# Designing a nanobody against a SiaC family protein

The target is a SiaC family regulatory phosphoprotein domain-containing protein from Pseudomonadota.

Target sequence: MDNLYIAATTTSPEIDFQFDQNVLTFRGESYPENAAAFYAPVIEQLRAYLASCRDVVITVEVTLTYFNSSSTKMLFSVFDALDQAASAGNQVLVRWFRDAEDETILEFGEELQADFTAIQFTDCPVAT

Starting nanobody, numbered sequentially along the chain: QVQLVESGGGLVQAGGSLRLSCAASGNIDNLQFMGWYRQTPGSQRELVATIDRAGRDGAGNTNYVDSVKGRFTISGDNAKNTVYLQMSSLKPEDTAVYYCNLLAYDTRELRPVKYWGQGTQVTVSS

Predicted complex (target, then binder):
């Protein structure tokens, strides 16, 4: 399947899914007016990709500096798909990049890790 | 700029052992991960092992592709910014060019940046 690239806007993150390399990247801020409209095609393509994965290592790099509550609901759907792929025999490595002092993003990452136990989650604090 | 210097490849009989080394130099204050990938001709590079290098004390996590679990061990020396791959019980299927990889965070671009070594050949004969 073709790679997926969506350029960042002022309210929505960059999406860079290099399916041919098993590297999935989210970067920027996420507060789109219609989170479902933004994320639905992203999640649909992600699910199609994950359904084709067999015994692969998938690296997910997340650098989201802000996200609103509607985006957090969509992110739970993203991570649920990743967790199901991990349970099906793939290795899913999530790298959670954040400002070292941002405890709100840290705490959301901890919620994801607690809910999605098949993925391998690494918190990556960055000094700014 | 970050430079990676790798060593330790070579020819070994099946069942044997090799130890790969990779030393990083340059601006590595924002180093997050180091690791090893491997590549055979006509294929993409595949992850072999990674070690989390975030934080000064190096209390990091390790990850391995399933095919090497129990046979390969990744370790690091934070004082030297060096990562090692101890390869044991080698199989002909492990024959590949092994590349050191470093992931750092670029504070100007606000994104992770990856650096690669030149590769070292590992050949396992039956």

All structures and outcomes here are computed predictions, not measurements.

## Trial 1: Lys114

Leucine takes the place of Lys114, a residue in the binder's CDR3 loop that forms a salt bridge with target Glu61. In the prediction, this appears to compromise binding severely. The variant has no reliable placement on the target, plausibly because leucine offers the carboxylate no polar partner. The starting design remains the current lead.

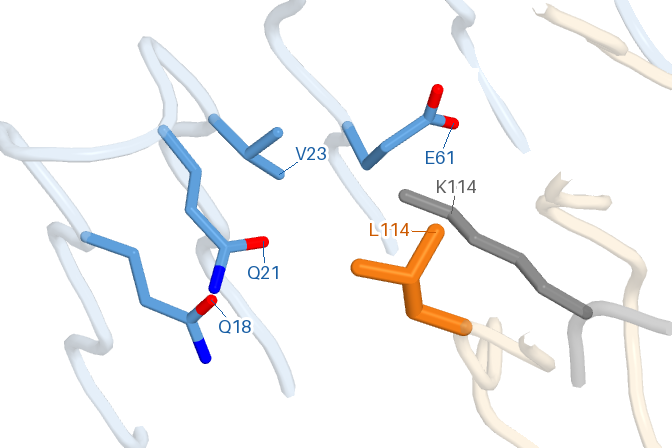
Leucine (orange) in place of binder Lys114 (gray), with target Gln18, Gln21, Val23 and Glu61 in blue. Here and below, any dashes link polar atoms that lie close in one sampled model; a bond that most other predictions lack is treated as absent in the text.

## Trial 2: Asn30

Threonine goes in place of CDR1's Asn30, which grazes target Val126 and Ala127. Introducing it is expected to lower binding, so Asn30 stays. The modelled complex is uncertain, and such faint original contacts do not explain the loss.

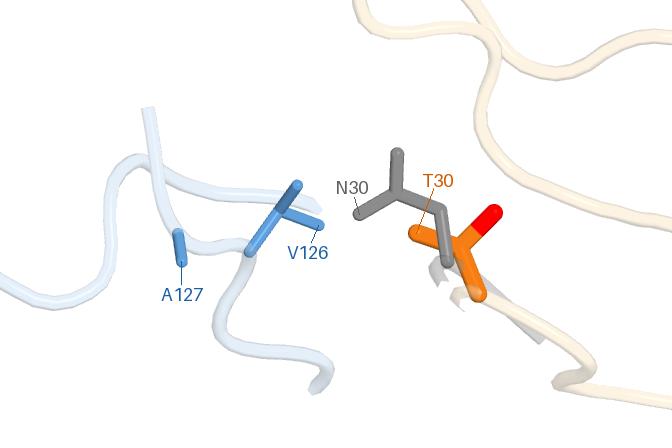
Threonine in place of binder Asn30, beside target Val126 and Ala127.

## Trial 3: Tyr105

CDR3's Tyr105 rests against target Thr63 and Val126. Serine in its place is evaluated, and the computed call is strongly unfavorable. No convincing binding arrangement emerges, probably because serine is too small to cover the surface under the ring. Tyrosine is kept.

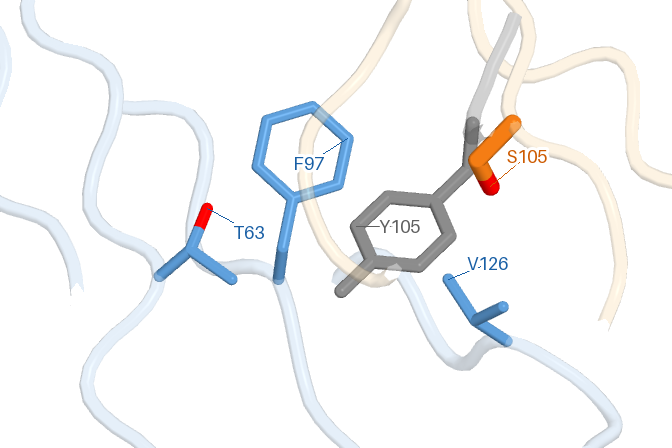
Serine in place of binder Tyr105, overlaid on the earlier pose with target Thr63, Phe97 and Val126.

## Trial 4: Glu109

Glu109 in CDR3 brushes target Arg27. With arginine in its place, the binder likely ranks below the current lead in predicted binding, and the mutation is dropped. The new contacts are uncertain, but repulsion from Arg27 is a possible cost of reversing the charge.

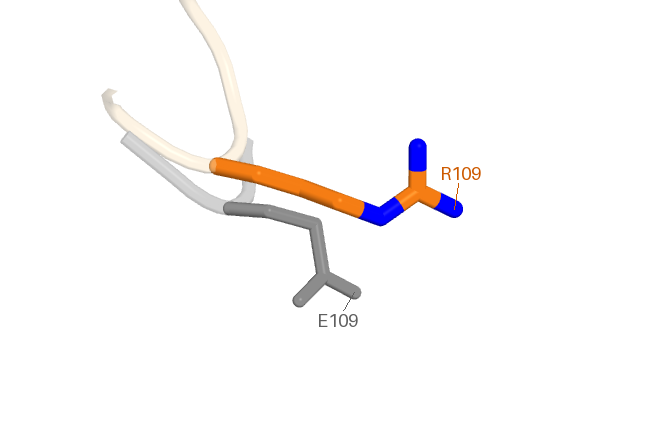
Arginine in place of binder Glu109, with no target residue near enough to draw.

## Trial 5: Asp52 and Pro112

The binder receives serine in place of CDR2's Asp52, which just reaches target Thr122, and histidine in place of CDR3's Pro112, which lies against target Phe97. What follows is a large predicted impairment, and neither is kept. The nanobody cannot be placed with confidence. Losing proline's compact ring may unsettle CDR3, though either mutation could be responsible.

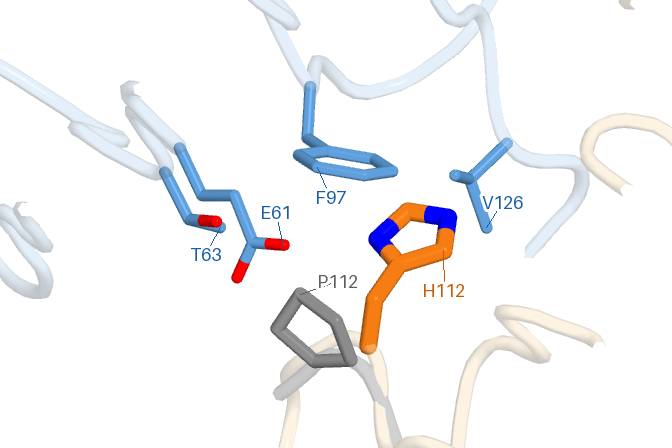
Histidine in place of binder Pro112, overlaid on the earlier pose with target Glu61, Thr63, Phe97 and Val126.

## Trial 6: Gln32

Isoleucine goes in place of Gln32, a CDR1 residue that leans on target Phe97. As far as modelled binding goes, this is detrimental, and Gln32 stays. No dependable complex results. An aromatic neighbour might seem to invite a hydrophobic residue, but glutamine's longer, unbranched shape may fit better.

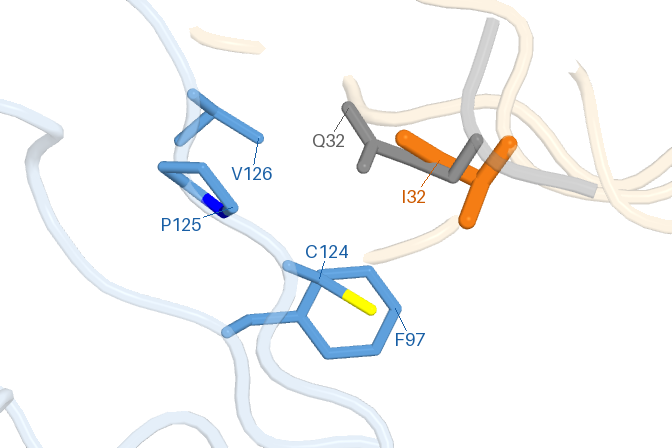
Isoleucine in place of binder Gln32, with target Phe97, Cys124, Pro125 and Val126.

## Trial 7: Tyr105 and Thr107

CDR3 takes phenylalanine in place of Tyr105, which contacts target Thr63 and Val126, and valine in place of Thr107, which grazes target Ala127. According to the prediction, the pair appears to boost binding greatly, and both enter the current lead.

Phe105 keeps tyrosine's contacts and adds target Phe97, while Val107 lightly touches target Val126, Ala127 and Thr128. Each mutation removes a hydroxyl while preserving shape, which may make it easier to shed water against this largely nonpolar patch. The new aromatic contact is suggestive, but neither mutation can be credited alone.

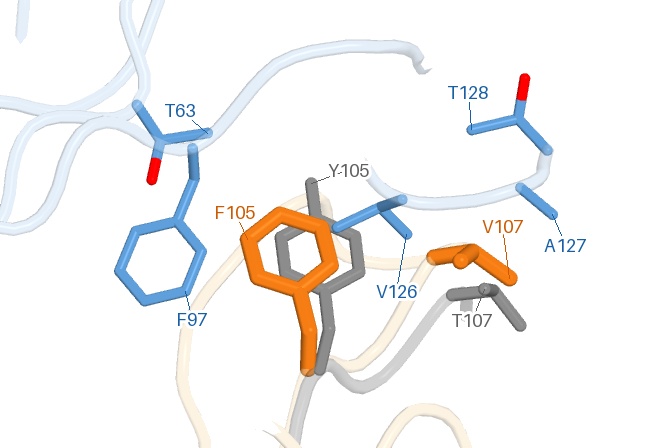
Phenylalanine and valine in place of binder Tyr105 and Thr107, with target Thr63, Phe97, Val126, Ala127 and Thr128.

## Trial 8: Leu110 and Arg111

Alanine goes in place of Leu110 and leucine in place of Arg111, both in CDR3. Leu110 skims target Arg27, Thr63 and Thr65, while Arg111 lies against Arg27 despite their like charges. Introducing the pair is predicted to lower binding sharply, so both are discarded. The bound arrangement is uncertain. Any relief from repulsion may be outweighed by lost packing at either position.

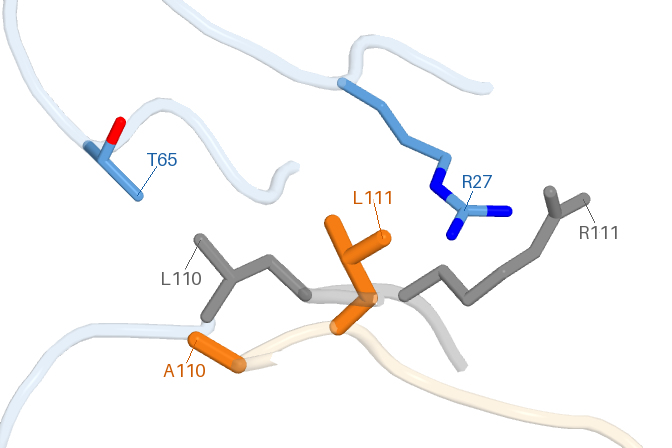
Alanine and leucine in place of binder Leu110 and Arg111, with target Arg27 and Thr65.

## Trial 9: Phe105

Glycine is evaluated in place of binder Phe105, whose ring meets target Thr63, Phe97 and Val126. The computed call is very unfavorable, and Phe105 stays. No credible complex is found. Glycine removes the side chain and loosens the backbone, and both effects could hurt.

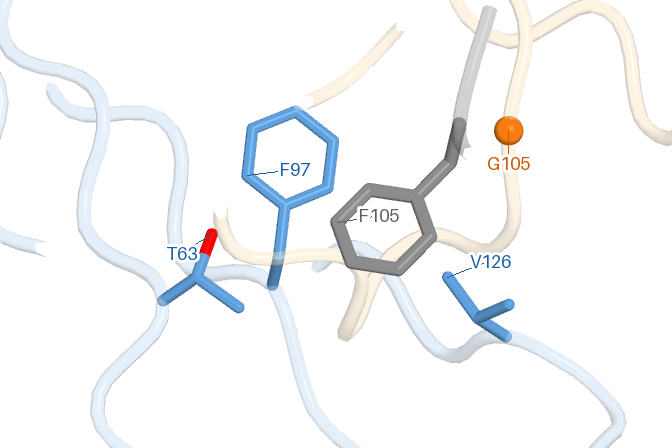
Glycine in place of binder Phe105, overlaid on the earlier pose with target Thr63, Phe97 and Val126.

## Trial 10: Pro112

Binder Pro112 now sits against target Glu61 and Phe97. With alanine in its place, the binder is expected to rank far below the current lead, so proline remains. Alanine still meets Phe97 but loses Glu61, and a backbone hydrogen bond between framework Asp66 and target Gln91 disappears. Proline's rigidity may help seat the whole nanobody, which would also fit trial 5.

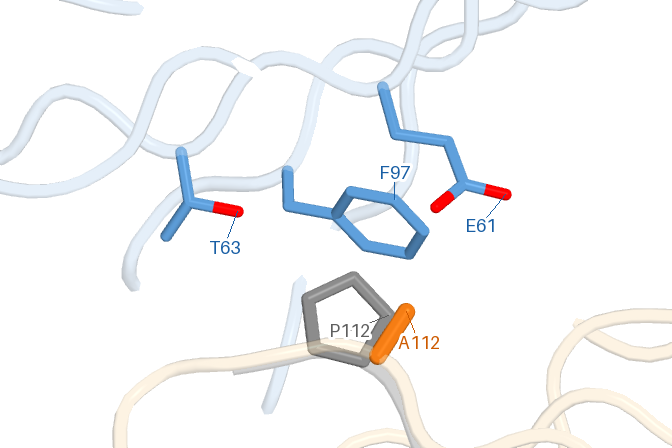
Alanine in place of binder Pro112, with target Glu61, Thr63 and Phe97.

## Trial 11: Leu110

The binder receives valine in place of Leu110, which only skims target Arg27, Thr63 and Thr65. What follows is a severe predicted impairment, and leucine is retained. The variant has no trustworthy placement, and those light contacts do not explain so large a loss. Valine's branching near the backbone may alter the loop.

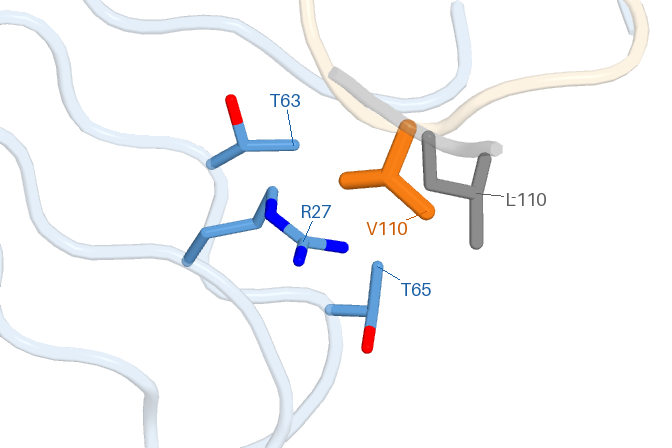
Valine in place of binder Leu110, overlaid on the earlier pose with target Arg27, Thr63 and Thr65.

## Trial 12: Phe105

Valine goes in place of binder Phe105, which covers target Thr63, Phe97 and Val126. For predicted binding, this is highly detrimental, and the current lead stands. The complex is again poorly defined. Taken with serine and glycine, valine suggests that this position needs the reach and flat face of a ring, beyond simple hydrophobicity.

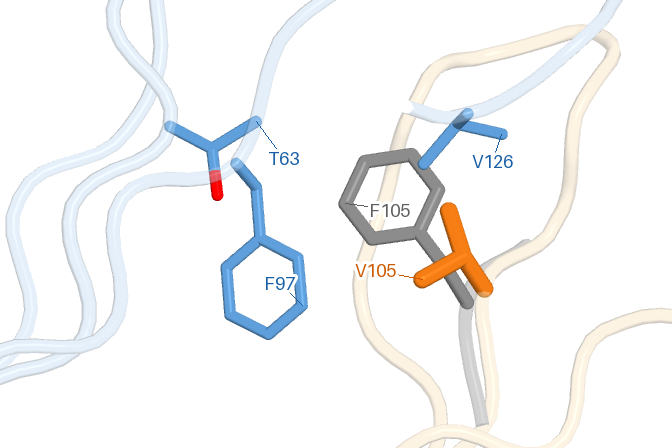
Valine in place of binder Phe105, with target Thr63, Phe97 and Val126.

## Trial 13: Glu109

Arginine is tried again in place of binder Glu109, which now makes a backbone hydrogen bond with target Arg27. As modelled, the mutation appears to compromise binding heavily, so Glu109 stays. The backbone bond survives, pointing to the side chain. As in trial 4, added positive charge near target Arg27 and binder Arg111 may be the cost.

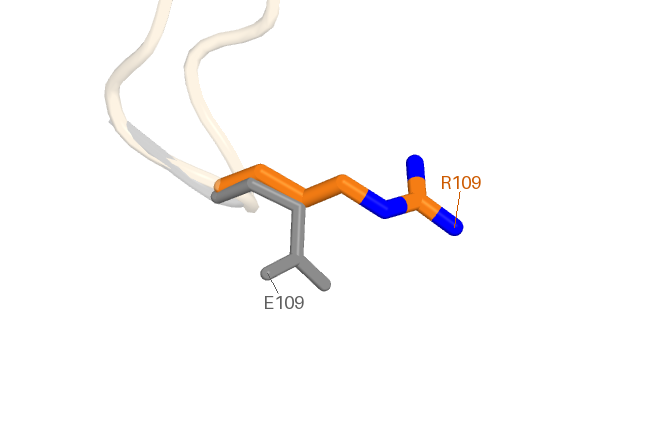
Arginine in place of binder Glu109, with no target residue close enough to show.

## Trial 14: Asn30 and Arg111

Proline goes in place of binder Asn30, which brushes target Val126 and Ala127, and leucine in place of binder Arg111, which rests on target Arg27. Introducing both is expected to lower binding substantially, and neither is carried forward. The new contacts cannot be trusted. Leu111 is shared with trial 8, which casts suspicion on it, but proline could also distort CDR1.

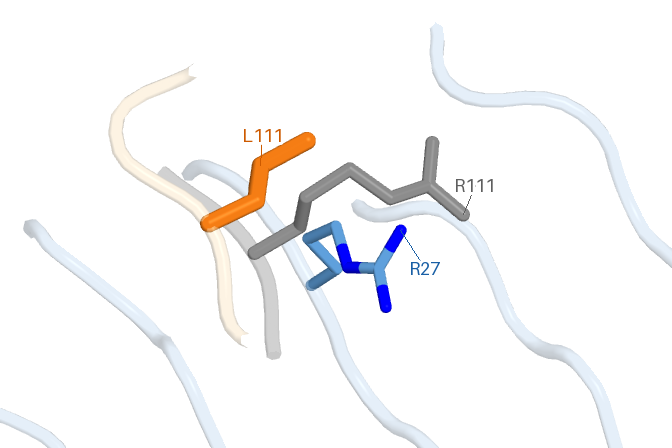
Leucine in place of binder Arg111, beside target Arg27.

## Trial 15: Lys114

Histidine is evaluated in place of binder Lys114, the salt-bridge partner of target Glu61. The computed call is favorable, and His114 joins the current lead.

Histidine hydrogen-bonds to Glu61, and binder Gln32 gains a hydrogen bond to the backbone of target Pro125. Compared with leucine in trial 1, this suggests that Glu61 needs a polar partner, though not necessarily a charged one.

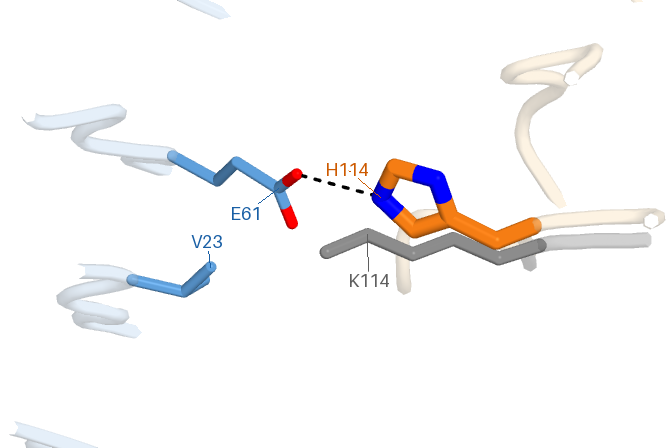
Histidine in place of binder Lys114, with target Val23 and Glu61.

## Trial 16: Val107 and His114

Leucine goes in place of binder Val107, which grazes target Val126 and Ala127, and alanine in place of binder His114, which bonds to target Glu61. With both, the binder likely ranks below the current lead in predicted binding, so neither is kept.

Leu107 settles against Val126, but Ala114 makes no lasting contact. Binder Asn30 and Leu103 lose their packing against target Val126 and Phe97 respectively, and binder Gln32 loses its bond to target Pro125. Leaving Glu61 unpartnered is a plausible cause, although the larger leucine may also shift the loops.

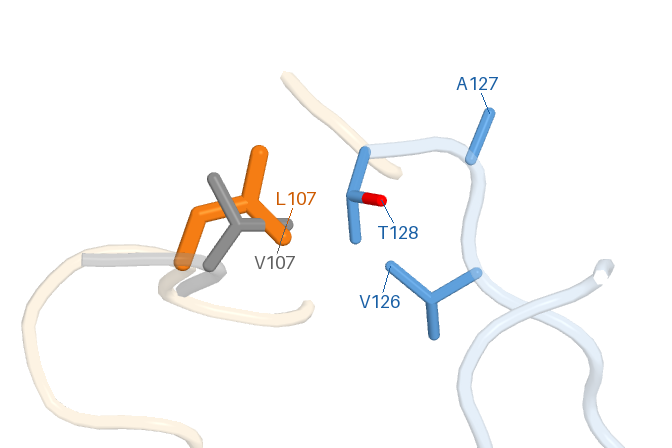
Leucine in place of binder Val107, with target Val126, Ala127 and Thr128.

## Trial 17: Arg56

The binder receives methionine in place of CDR2's Arg56, which has no consistent contact with the target. What follows is a predicted enhancement of binding, and this variant becomes the current lead.

Met56 makes no consistent contact either. Framework Gln44 gains a hydrogen bond to target Asn22, while binder Asn30 loses its packing against target Val126 and binder Gln32 its bond to target Pro125. The effect seems indirect, and these contacts do not explain it.

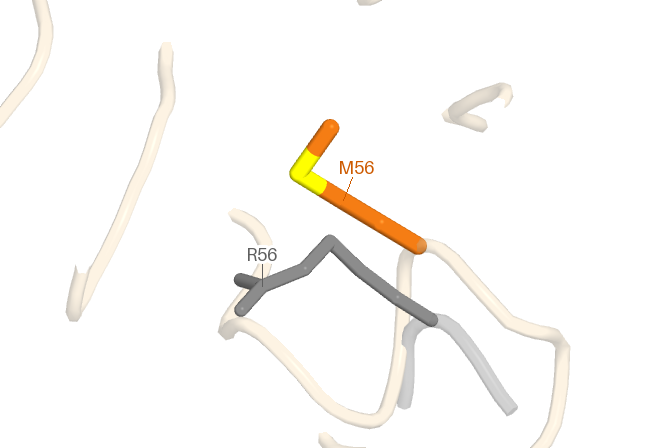
Methionine in place of binder Arg56, with no target residue near enough to draw.

## Trial 18: Thr50

Leucine goes in place of CDR2's Thr50, which just reaches target Arg95. As far as computed binding goes, this is strongly detrimental, and Thr50 stays.

Leu50 only brushes target Leu93 and Arg95. Binder Arg111 regains its packing against target Arg27, but framework Gln44, Asn63 and Val65 lose their respective interactions with target Asn22, Leu93 and Val57. The added bulk may lever the framework away.

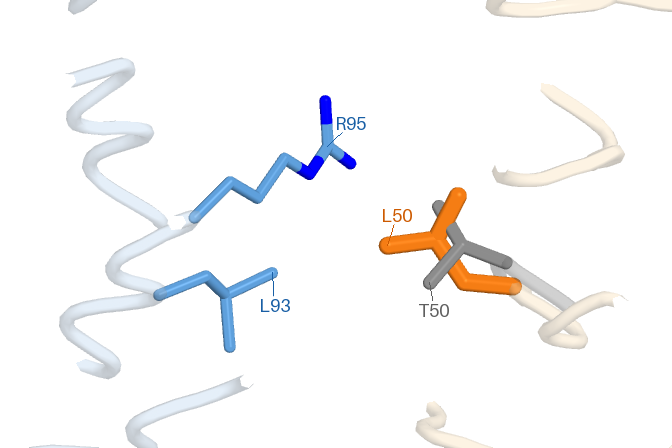
Leucine in place of binder Thr50, with target Leu93 and Arg95.

## What this target wants from a binder

The best design comes from trial 17 and carries Met56, Phe105, Val107 and His114. It is predicted to bind far better than the start, with a confidently modelled interface.

Final sequence: QVQLVESGGGLVQAGGSLRLSCAASGNIDNLQFMGWYRQTPGSQRELVATIDRAGMDGAGNTNYVDSVKGRFTISGDNAKNTVYLQMSSLKPEDTAVYYCNLLAFDVRELRPVHYWGQGTQVTVSS

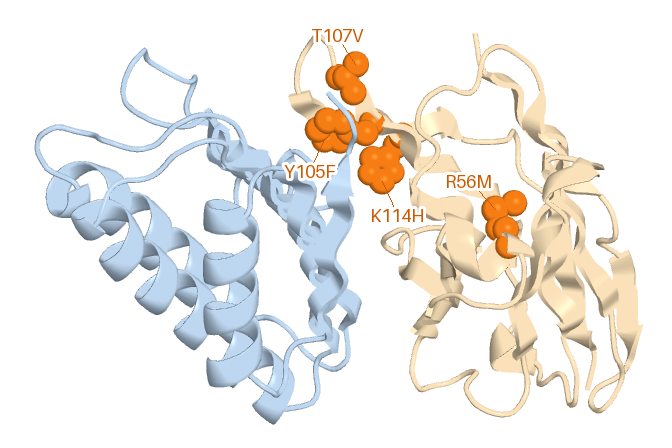
The final complex, with the target pale blue, the binder pale orange and side chains that differ from the start as orange spheres.

The predictions favor a CDR3 that covers the target's strand surface around Phe97. They favor an aromatic ring at binder position 105, against target Thr63, Phe97 and Val126, best as phenylalanine paired with Val107. They also favor proline at 112 and a hydrogen-bonding partner for target Glu61 at 114, with histidine ahead of lysine. Away from direct contact, methionine is preferred to arginine at binder position 56.

Binder Gln32 and Leu103 also meet target Phe97, and binder Phe33 covers target Arg95, Thr122 and Cys124. The framework extends the interface: Leu47 and Val65 lie against target Val57, Tyr64 and Asp66 make backbone hydrogen bonds with target Gln91, Asn63 bonds to target Gln120, and Gln44 to target Asp20 and Asn22. Of these binder residues, only Gln32 is varied in the trials.

In the binder, the predictions argue against small residues at 105, nonpolar ones at 114, arginine at 109, isoleucine at 32 and leucine at 50. They also favor keeping Asn30, Leu110 and, less certainly, Arg111: a faint contact or an apparent charge conflict does not by itself make a residue safe to replace.